# Designing a minibinder against a Treponema ArsR regulator

The target is an ArsR-family transcriptional regulator from Treponema.

Target sequence: MSNKIDPVKLEQAQYEFKVCVPIFIALGDTTRQKICLDLAAAGTEGINVADLSGKTILSRPAISHHLKVLKDCGIVEPIKKGTQIFYRLRLKDSLVPMKKLIDTVEEILSEENSAEEP

Starting binder sequence: DEEEESDEEKAEELKEIRDYIIPIPAYLLVILLKQYLPEDPDDDEEELYEKFKKKIKKMSGKKFRKFFDRLVEILGSDDPEEILKELLKELDED

This is the structural model for those sequences.
Amino acid sequence: MSNKIDPVKLEQAQYEFKVCVPIFIALGDTTRQKICLDLAAAGTEGINVADLSGKTILSRPAISHHLKVLKDCGIVEPIKKGTQIFYRLRLKDSLVPMKKLIDTVEEILSEENSAEEP
Amino acid sequence: DEEEESDEEKAEELKEIRDYIIPIPAYLLVILLKQYLPEDPDDDEEELYEKFKKKIKKMSGKKFRKFFDRLVEILGSDDPEEILKELLKELDED
């Protein structure tokens, strides 16, 4: 490899990675992973904390704490249904910064490969 | 040489960043399977996750970008089940 990795693009990847860190932390917890699977099964209608508590050994306050972490990073969203709050997956907002990071990283790696083309 | 070490350090950092990235789309695929293809769910989510992680790690950069674009497409699609089935077929191809 005679080509250098562009330090400006590398710094951009580092910045975009830092933007994604809350998503990595939120989804790196096995309990939050399980909650997301339960939310996926509930679909677009969502599920409230009471019904989630029936699917796990966690107390309602513990489930609410995990949902807040997921909500704060955009992975789930609350839906008000009368006097109750339901939660459902909102993955699109979480994927935007991930796509930016992936594009930056793979552009750098693609430049390295194209140097071997001829 | 100082330039070669600098490039090796940068390449290592990119690999570390990629290693942090790969678990997320693998896990998202498990989530999407449960949401859109519940008729034939694999109850062993950890086994599916590890399978997908290994498959994604082996992807070329071009294939990985296309794969991730397809994941994003599912979220806005009128037919997410079809896109997801296509992704699963692509993952099973060597």
């Amino acid at each position: 490899m005679s080509n250098k990795i562009d330090p400006v693009k590398l710094e951009q990847a580092q910045y975009e990675f830092k933007v994604c860190v809350p998503i990595f932390i939120a989804l790196g917890d096995t309990t939050r992973q399980k909650i997301c699977l339960d939310l996926a099964a509930a679909g677009t209608e969502g599920i409230n904390v009471a019904d989630l508590s029936g699917k796990t050994i966690l107390s309602r306050p513990a489930i609410s704490h995990h949902l807040k972490v997921l909500k704060d990073c955009g992975i789930v969203e609350p839906i008000k249904k009368g006097t109750q709050i339901f939660y459902r997956l909102r993955l699109k907002d979480s994927l935007v910064p991930m796509k930016k990071l992936i594009d930056t990283v793979e552009e750098i790696l693609s430049e390295e490969n194209s140097a071997e083309e001829p | 040489d100082e330039e070669e070490e600098s490039d090796e350090e940068k390449a290592e950092e990119l690999k570390e960043i990629r290693d942090y990235i790969i678990p997320i789309p693998a896990y998202l695929l498990v989530i999407l399977l449960k949401q859109y293809l519940p008729e034939d769910p694999d109850d062993d989510e950890e086994e599916l996750y590890e399978k997908f992680k290994k498959k994604i790690k082996k992807m070329s950069g071009k294939k990985f970008r296309k794969f991730f674009d397809r994941l994003v497409e599912i979220l806005g699609s009128d037919d997410p089940e079809e896109i997801l089935k296509e992704l699963l077929k692509e993952l099973d191809e060597d």

No measurements stand behind these structures or binding outcomes; all are computed predictions.

## Contacts from the binder's first and third helices

Does the K10R design retain less affinity for the target than the starting binder?

Prediction: Yes, it retains less. Lys10, in the binder's first helix, rests against the target's Ile5 and Leu10. Arginine keeps the charge, but its broader tip may fit these nonpolar neighbors poorly. The mutant cannot be placed reliably on the target, so that reason is tentative. Lys10 stays.

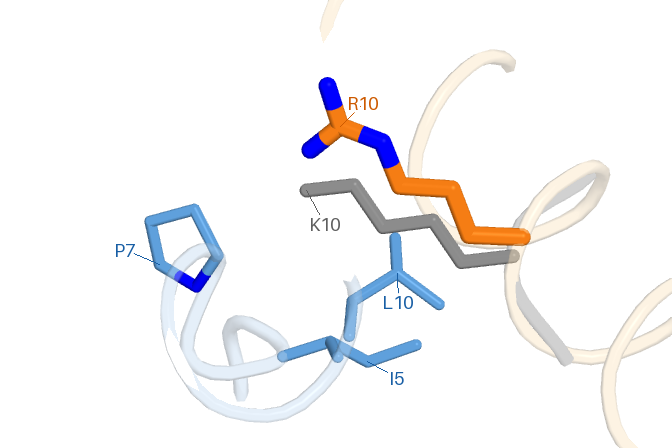
K10R beside target Ile5, Pro7 and Leu10, with the old side chain gray, the new one orange and target residues blue. Here and below, any dashes link polar atoms that lie close in one sampled model; only those that persist from model to model count as bonds in the text.

Does L28I make this binder stickier to the target?

Prediction: Yes, stickier. The binder's first-helix Leu28 touches target Leu91 and Leu95, whereas isoleucine meets only Leu95. The contacts do not explain the gain, though branching nearer the backbone may suit this hydrophobic patch. The L28I mutant becomes the working design, on which the next mutation is made.

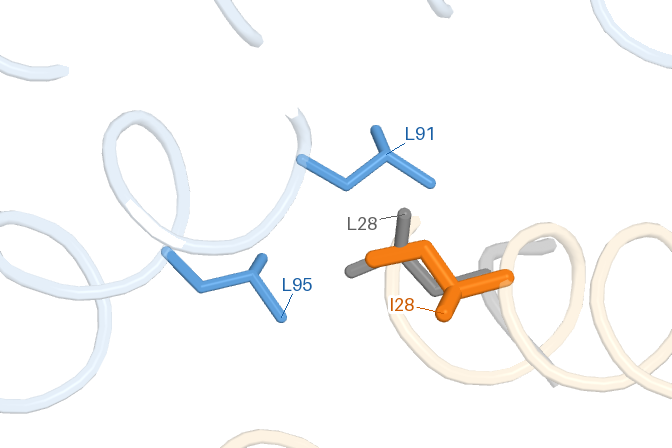
L28I with the target's Leu91 and Leu95.

Is binding to the target diminished in the R65K design?

Prediction: No, it is essentially undiminished. Arg65, in the binder's third helix, lies against target Asp103 and Glu106 and forms salt bridges with Asp103 and Glu107. Lysine keeps the packing without the bridges, suggesting that a flexible, positive side chain is enough beside this acidic patch. The working design keeps Arg65.

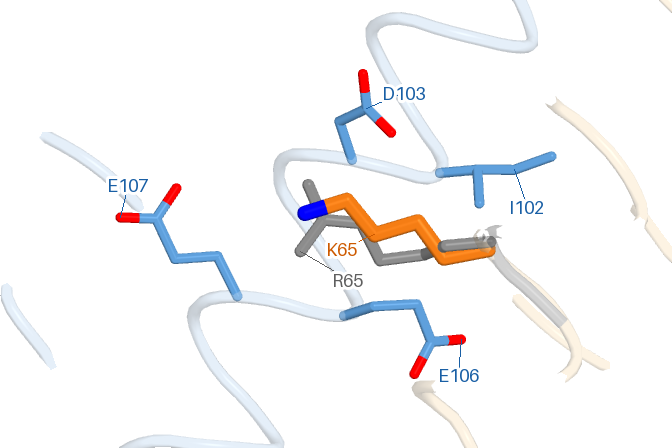
R65K near target Ile102, Asp103, Glu106 and Glu107.

## The early turns of the first helix

Does the A11N mutant retain less affinity than the working design?

Prediction: No, it retains about the same. Binder Ala11 only grazes target Ile5 and Glu112, and asparagine similarly brushes Ile5 and Leu109. The binder's Glu13, Tyr27 and Phe64 lose some packing at no evident cost. Position 11 appears peripheral, and alanine stays.

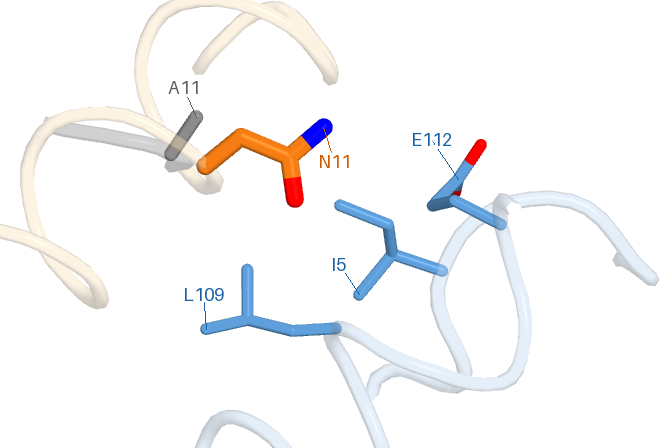
A11N alongside target Ile5, Leu109 and Glu112.

Does E13D make the binder stickier?

Prediction: No, about equally sticky. Binder Glu13 touches target Gln14 and hydrogen-bonds to it. Aspartate has the same charge but is a carbon shorter, and makes no lasting contact with the target. The hydrogen bond therefore seems dispensable, perhaps because water can replace it. The mutation is not kept.

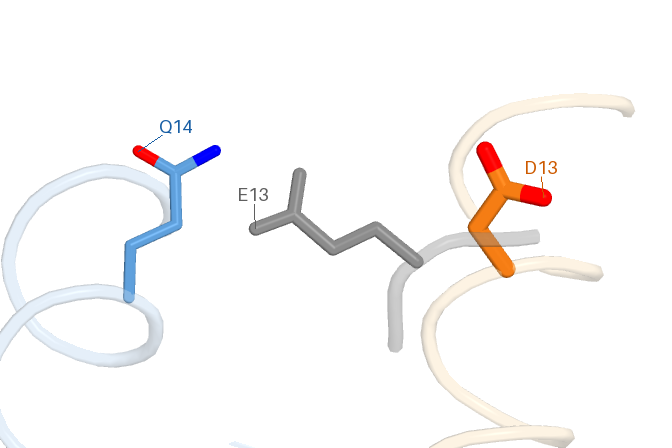
E13D and the target's Gln14.

## The middle and far end of the first helix

Is binding diminished in the Y27N design?

Prediction: Yes, diminished. Binder Tyr27 lies against target Gln33 and Leu37 and hydrogen-bonds to the Gln33 backbone. Asparagine preserves only the Gln33 packing, and binder Lys34 also loses touch with target Ala41. The small amide probably cannot cover the surface that the aromatic ring reaches. Tyr27 stays.

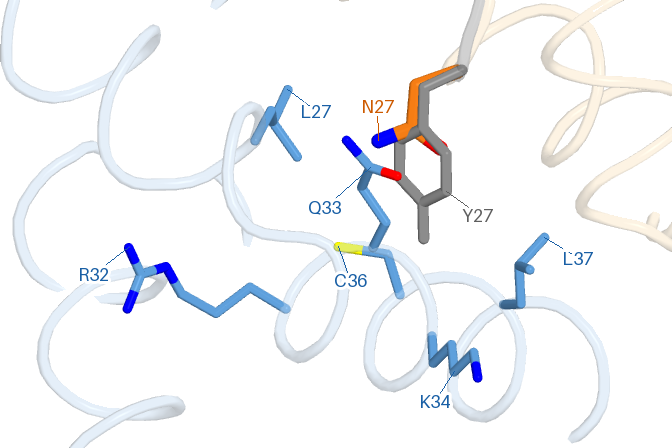
Y27N among target Leu27, Arg32, Gln33, Lys34, Cys36 and Leu37.

Does the Y20Q mutant retain less affinity than the working design?

Prediction: No, it holds more. Binder Tyr20 contacts target Phe17 and Phe24, while glutamine contacts only Phe17. Pairing aromatic rings is often favorable, but a slimmer, flexible side chain may settle more easily here; the contacts alone do not show why. Y20Q joins L28I in the working design.

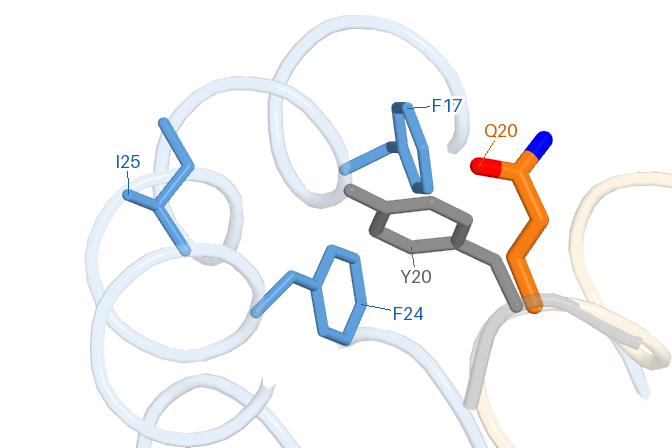
Y20Q with target Phe17, Phe24 and Ile25.

Does Q35W make this binder stickier to the target?

Prediction: No, less sticky. Binder Gln35 sits against target Ala40. Tryptophan keeps that contact and reaches target Leu89, while binder Arg65 picks up a salt bridge to target Glu107. These additions do not account for the decline, though the large ring may be awkward to accommodate. Gln35 remains.

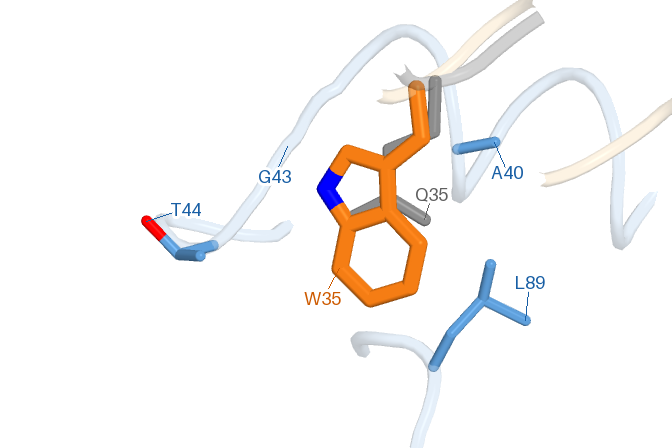
Q35W beside target Ala40, Gly43, Thr44 and Leu89.

Is binding to the target diminished by I24F?

Prediction: No, it is about the same. Binder Ile24 nestles against the target's Phe24, Leu27 and Met98. Phenylalanine extends this to target Ile23 and Leu95, but the cost of fitting a ring may offset the extra hydrophobic contact. The mutation is not carried forward.

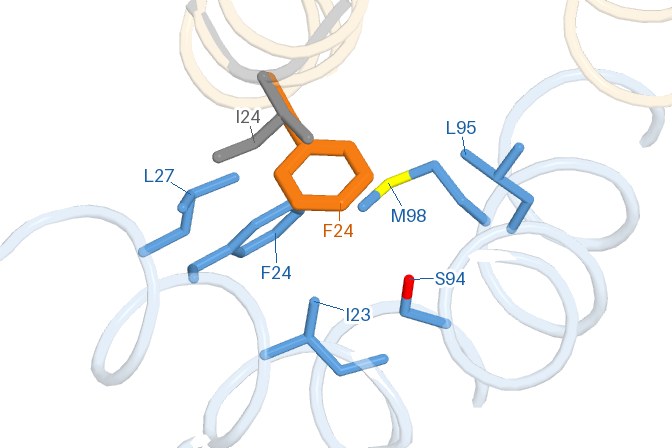
I24F among target Ile23, Phe24, Leu27, Ser94, Leu95 and Met98.

## Along the target's C-terminal helix

Does the R18D mutant retain less affinity than the working design?

Prediction: Yes, far less. Arg18, in the binder's first helix, leans on target Glu106 and forms a salt bridge with it. The mutant has no dependable modelled placement, so its contacts are unknown. A short, negative aspartate would be expected to break the bridge and might repel the glutamate. Arg18 stays.

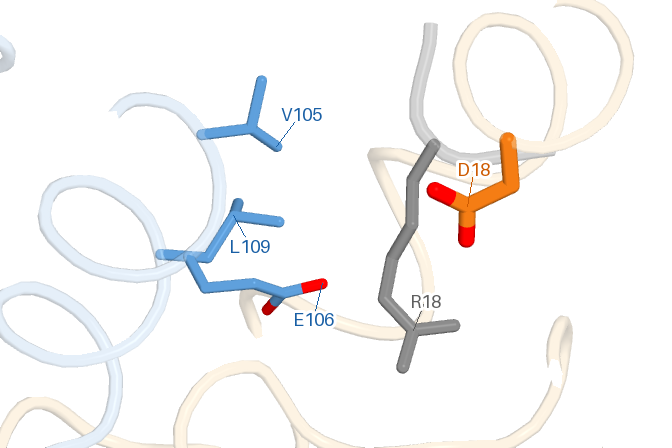
R18D laid onto the earlier design's pose, near target Val105, Glu106 and Leu109.

Does I21P make the binder stickier?

Prediction: No, much less sticky. Binder Ile21, midway along the first helix, meets the hydrophobic target residues Met98, Leu101 and Ile102. With proline, the bound arrangement becomes uncertain. Proline lacks the backbone amide hydrogen that helices use for bonding, so it probably distorts the helix as well as removing packing. Ile21 is retained.

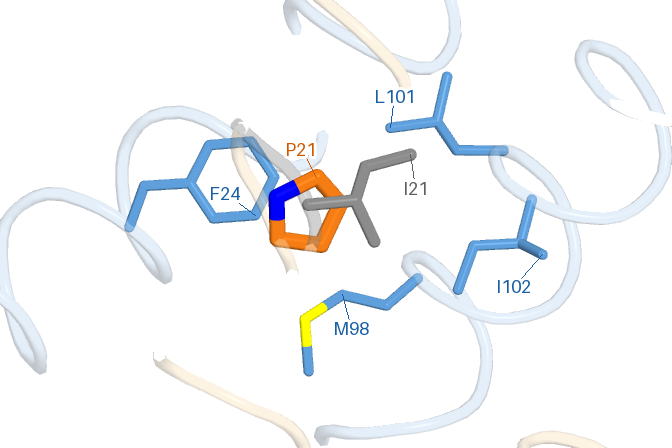
I21P with target Phe24, Met98, Leu101 and Ile102.

Is binding diminished in the R65Y design?

Prediction: Yes, greatly diminished. Tyrosine keeps binder Arg65's packing against target Asp103 and Glu106 and adds Ile102, but forfeits the Asp103 salt bridge. Binder Leu14, Arg18 and Lys34 also lose packing against target Leu109, Glu106 and Leu37, respectively. Since lysine is tolerated without bridges, the likelier cause is the missing positive charge or the rigid ring. Arg65 stays.

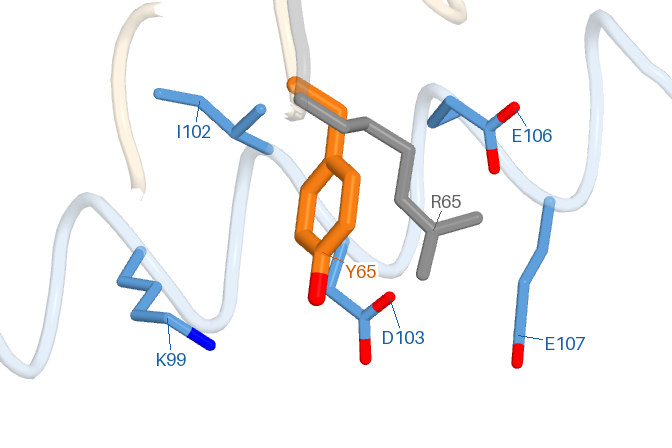
R65Y near target Lys99, Ile102, Asp103, Glu106 and Glu107.

Does the I24S mutant retain less affinity than the working design?

Prediction: No, it holds far more. Like the isoleucine it replaces, binder Ser24 touches target Phe24 and Met98, but it does not reach target Leu27. Binder Ile28 now meets that leucine, and binder Ile21 gains contact with target Phe24. Given that phenylalanine brings no benefit, a small residue here may let its neighbors seat better.

Binder Tyr27 also loses its hydrogen bond to the target's Gln33 backbone, suggesting that its value lies more in the ring's packing. I24S enters the working design.

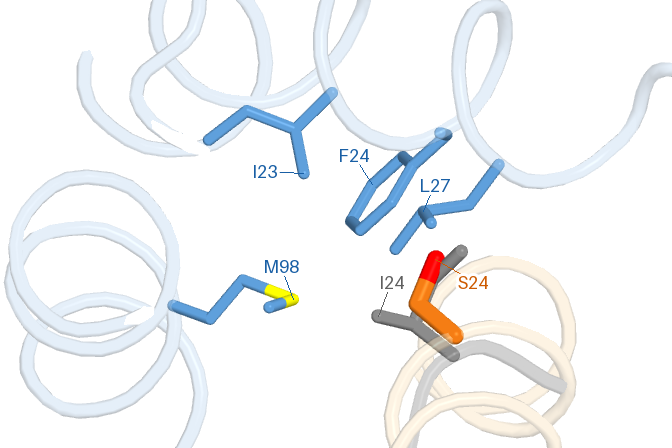
I24S beside target Ile23, Phe24, Leu27 and Met98.

## The flanks of the first helix's contact surface

Does E13F make this binder stickier to the target?

Prediction: No, far less sticky. Phenylalanine gives up binder Glu13's hydrogen bond to target Gln14, while still touching that residue and adding target Leu10. Binder Tyr27 regains its bond to the target's Gln33 backbone. Aspartate loses the Gln14 bond harmlessly, so the penalty more plausibly comes from removing negative charge or adding a bulky, nonpolar ring. Glu13 stays.

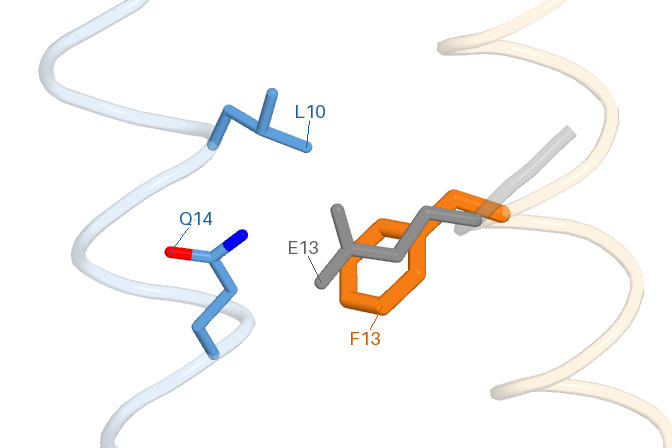
E13F with the target's Leu10 and Gln14.

Is binding to the target diminished in the K34Q design?

Prediction: Yes, sharply diminished. Binder Lys34 lies across target Leu37 and Ala40 without forming a salt bridge. No trustworthy complex emerges for the mutant, leaving the cause unresolved. Lysine's long hydrocarbon stem may suit this nonpolar surface better than glutamine does, or its charge may matter indirectly. Lys34 is kept.

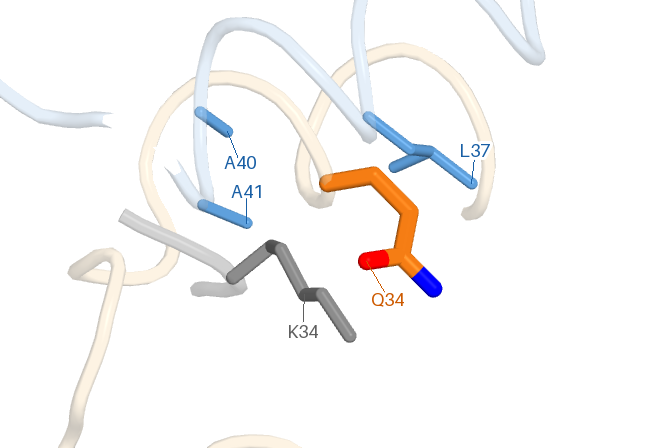
K34Q superimposed on the earlier design's pose, beside target Leu37, Ala40 and Ala41.

Does the R18F mutant retain less affinity than the working design?

Prediction: Yes, much less. Phenylalanine cannot reproduce binder Arg18's salt bridge to target Glu106, and where the mutant sits is unclear. Both an acidic and an aromatic replacement fare badly, which suggests a need for a long, positive side chain. Arg18 remains.

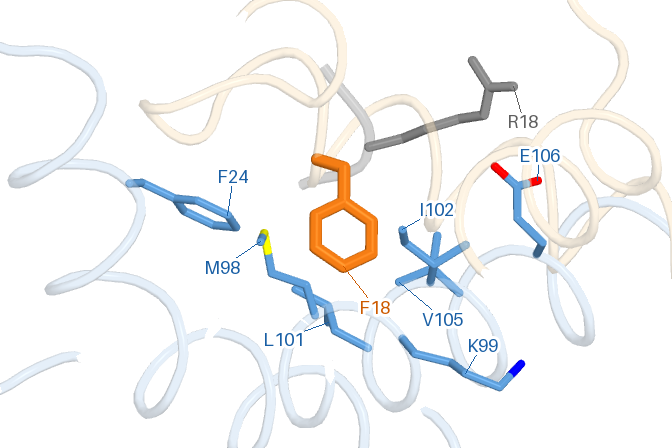
R18F laid onto the earlier design's pose, with target Phe24, Met98, Lys99, Leu101, Ile102, Val105 and Glu106.

## The whole interface

The best design overall carries Y20Q, I24S and L28I. It is predicted to bind far better than the starting binder, and its interface is modelled with confidence.

Final binder sequence: DEEEESDEEKAEELKEIRDQIIPSPAYILVILLKQYLPEDPDDDEEELYEKFKKKIKKMSGKKFRKFFDRLVEILGSDDPEEILKELLKELDED

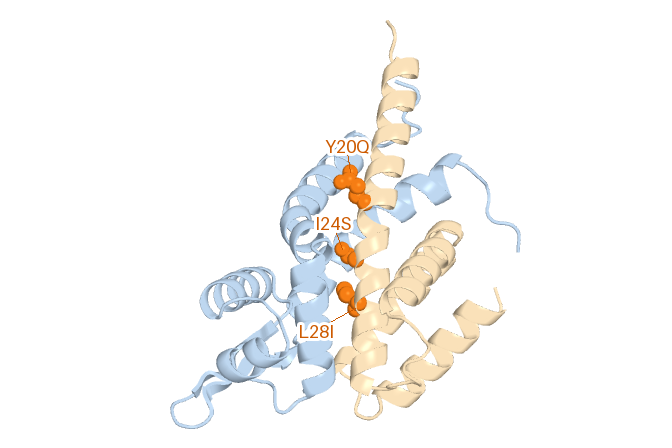
The final complex, with the target pale blue, the binder pale orange and side chains that differ from the start as orange spheres.

The predictions favor a hydrophobic center without excess bulk. Binder Ile21 meets target Phe24, Leu101 and Ile102, and binder Ile28 meets target Leu27 and Leu91, with a small serine preferred at position 24 and a flexible glutamine at 20. The binder's Leu14, Ile17, Ile31, Phe64, Phe68, Val72 and Leu75 supply further nonpolar packing, although no mutation tests them.

Around that center, they favor long, positive side chains facing the target's acidic Asp103, Glu106 and Glu107: arginine at binder position 18, and arginine or lysine at 65. Beside target Leu37, they favor the binder's Tyr27 and Lys34. Near the target's N-terminus, they favor lysine at binder position 10 and an acidic residue at 13.

On the binder, the predictions argue against proline at 21, arginine at 10, shorter amides at 27 or 34, aspartate at 18, and aromatic replacements at 13, 18, 35 or 65. Reaching more of the target is a poor guide by itself, since each retained mutation gives up a contact of its own as predicted binding improves.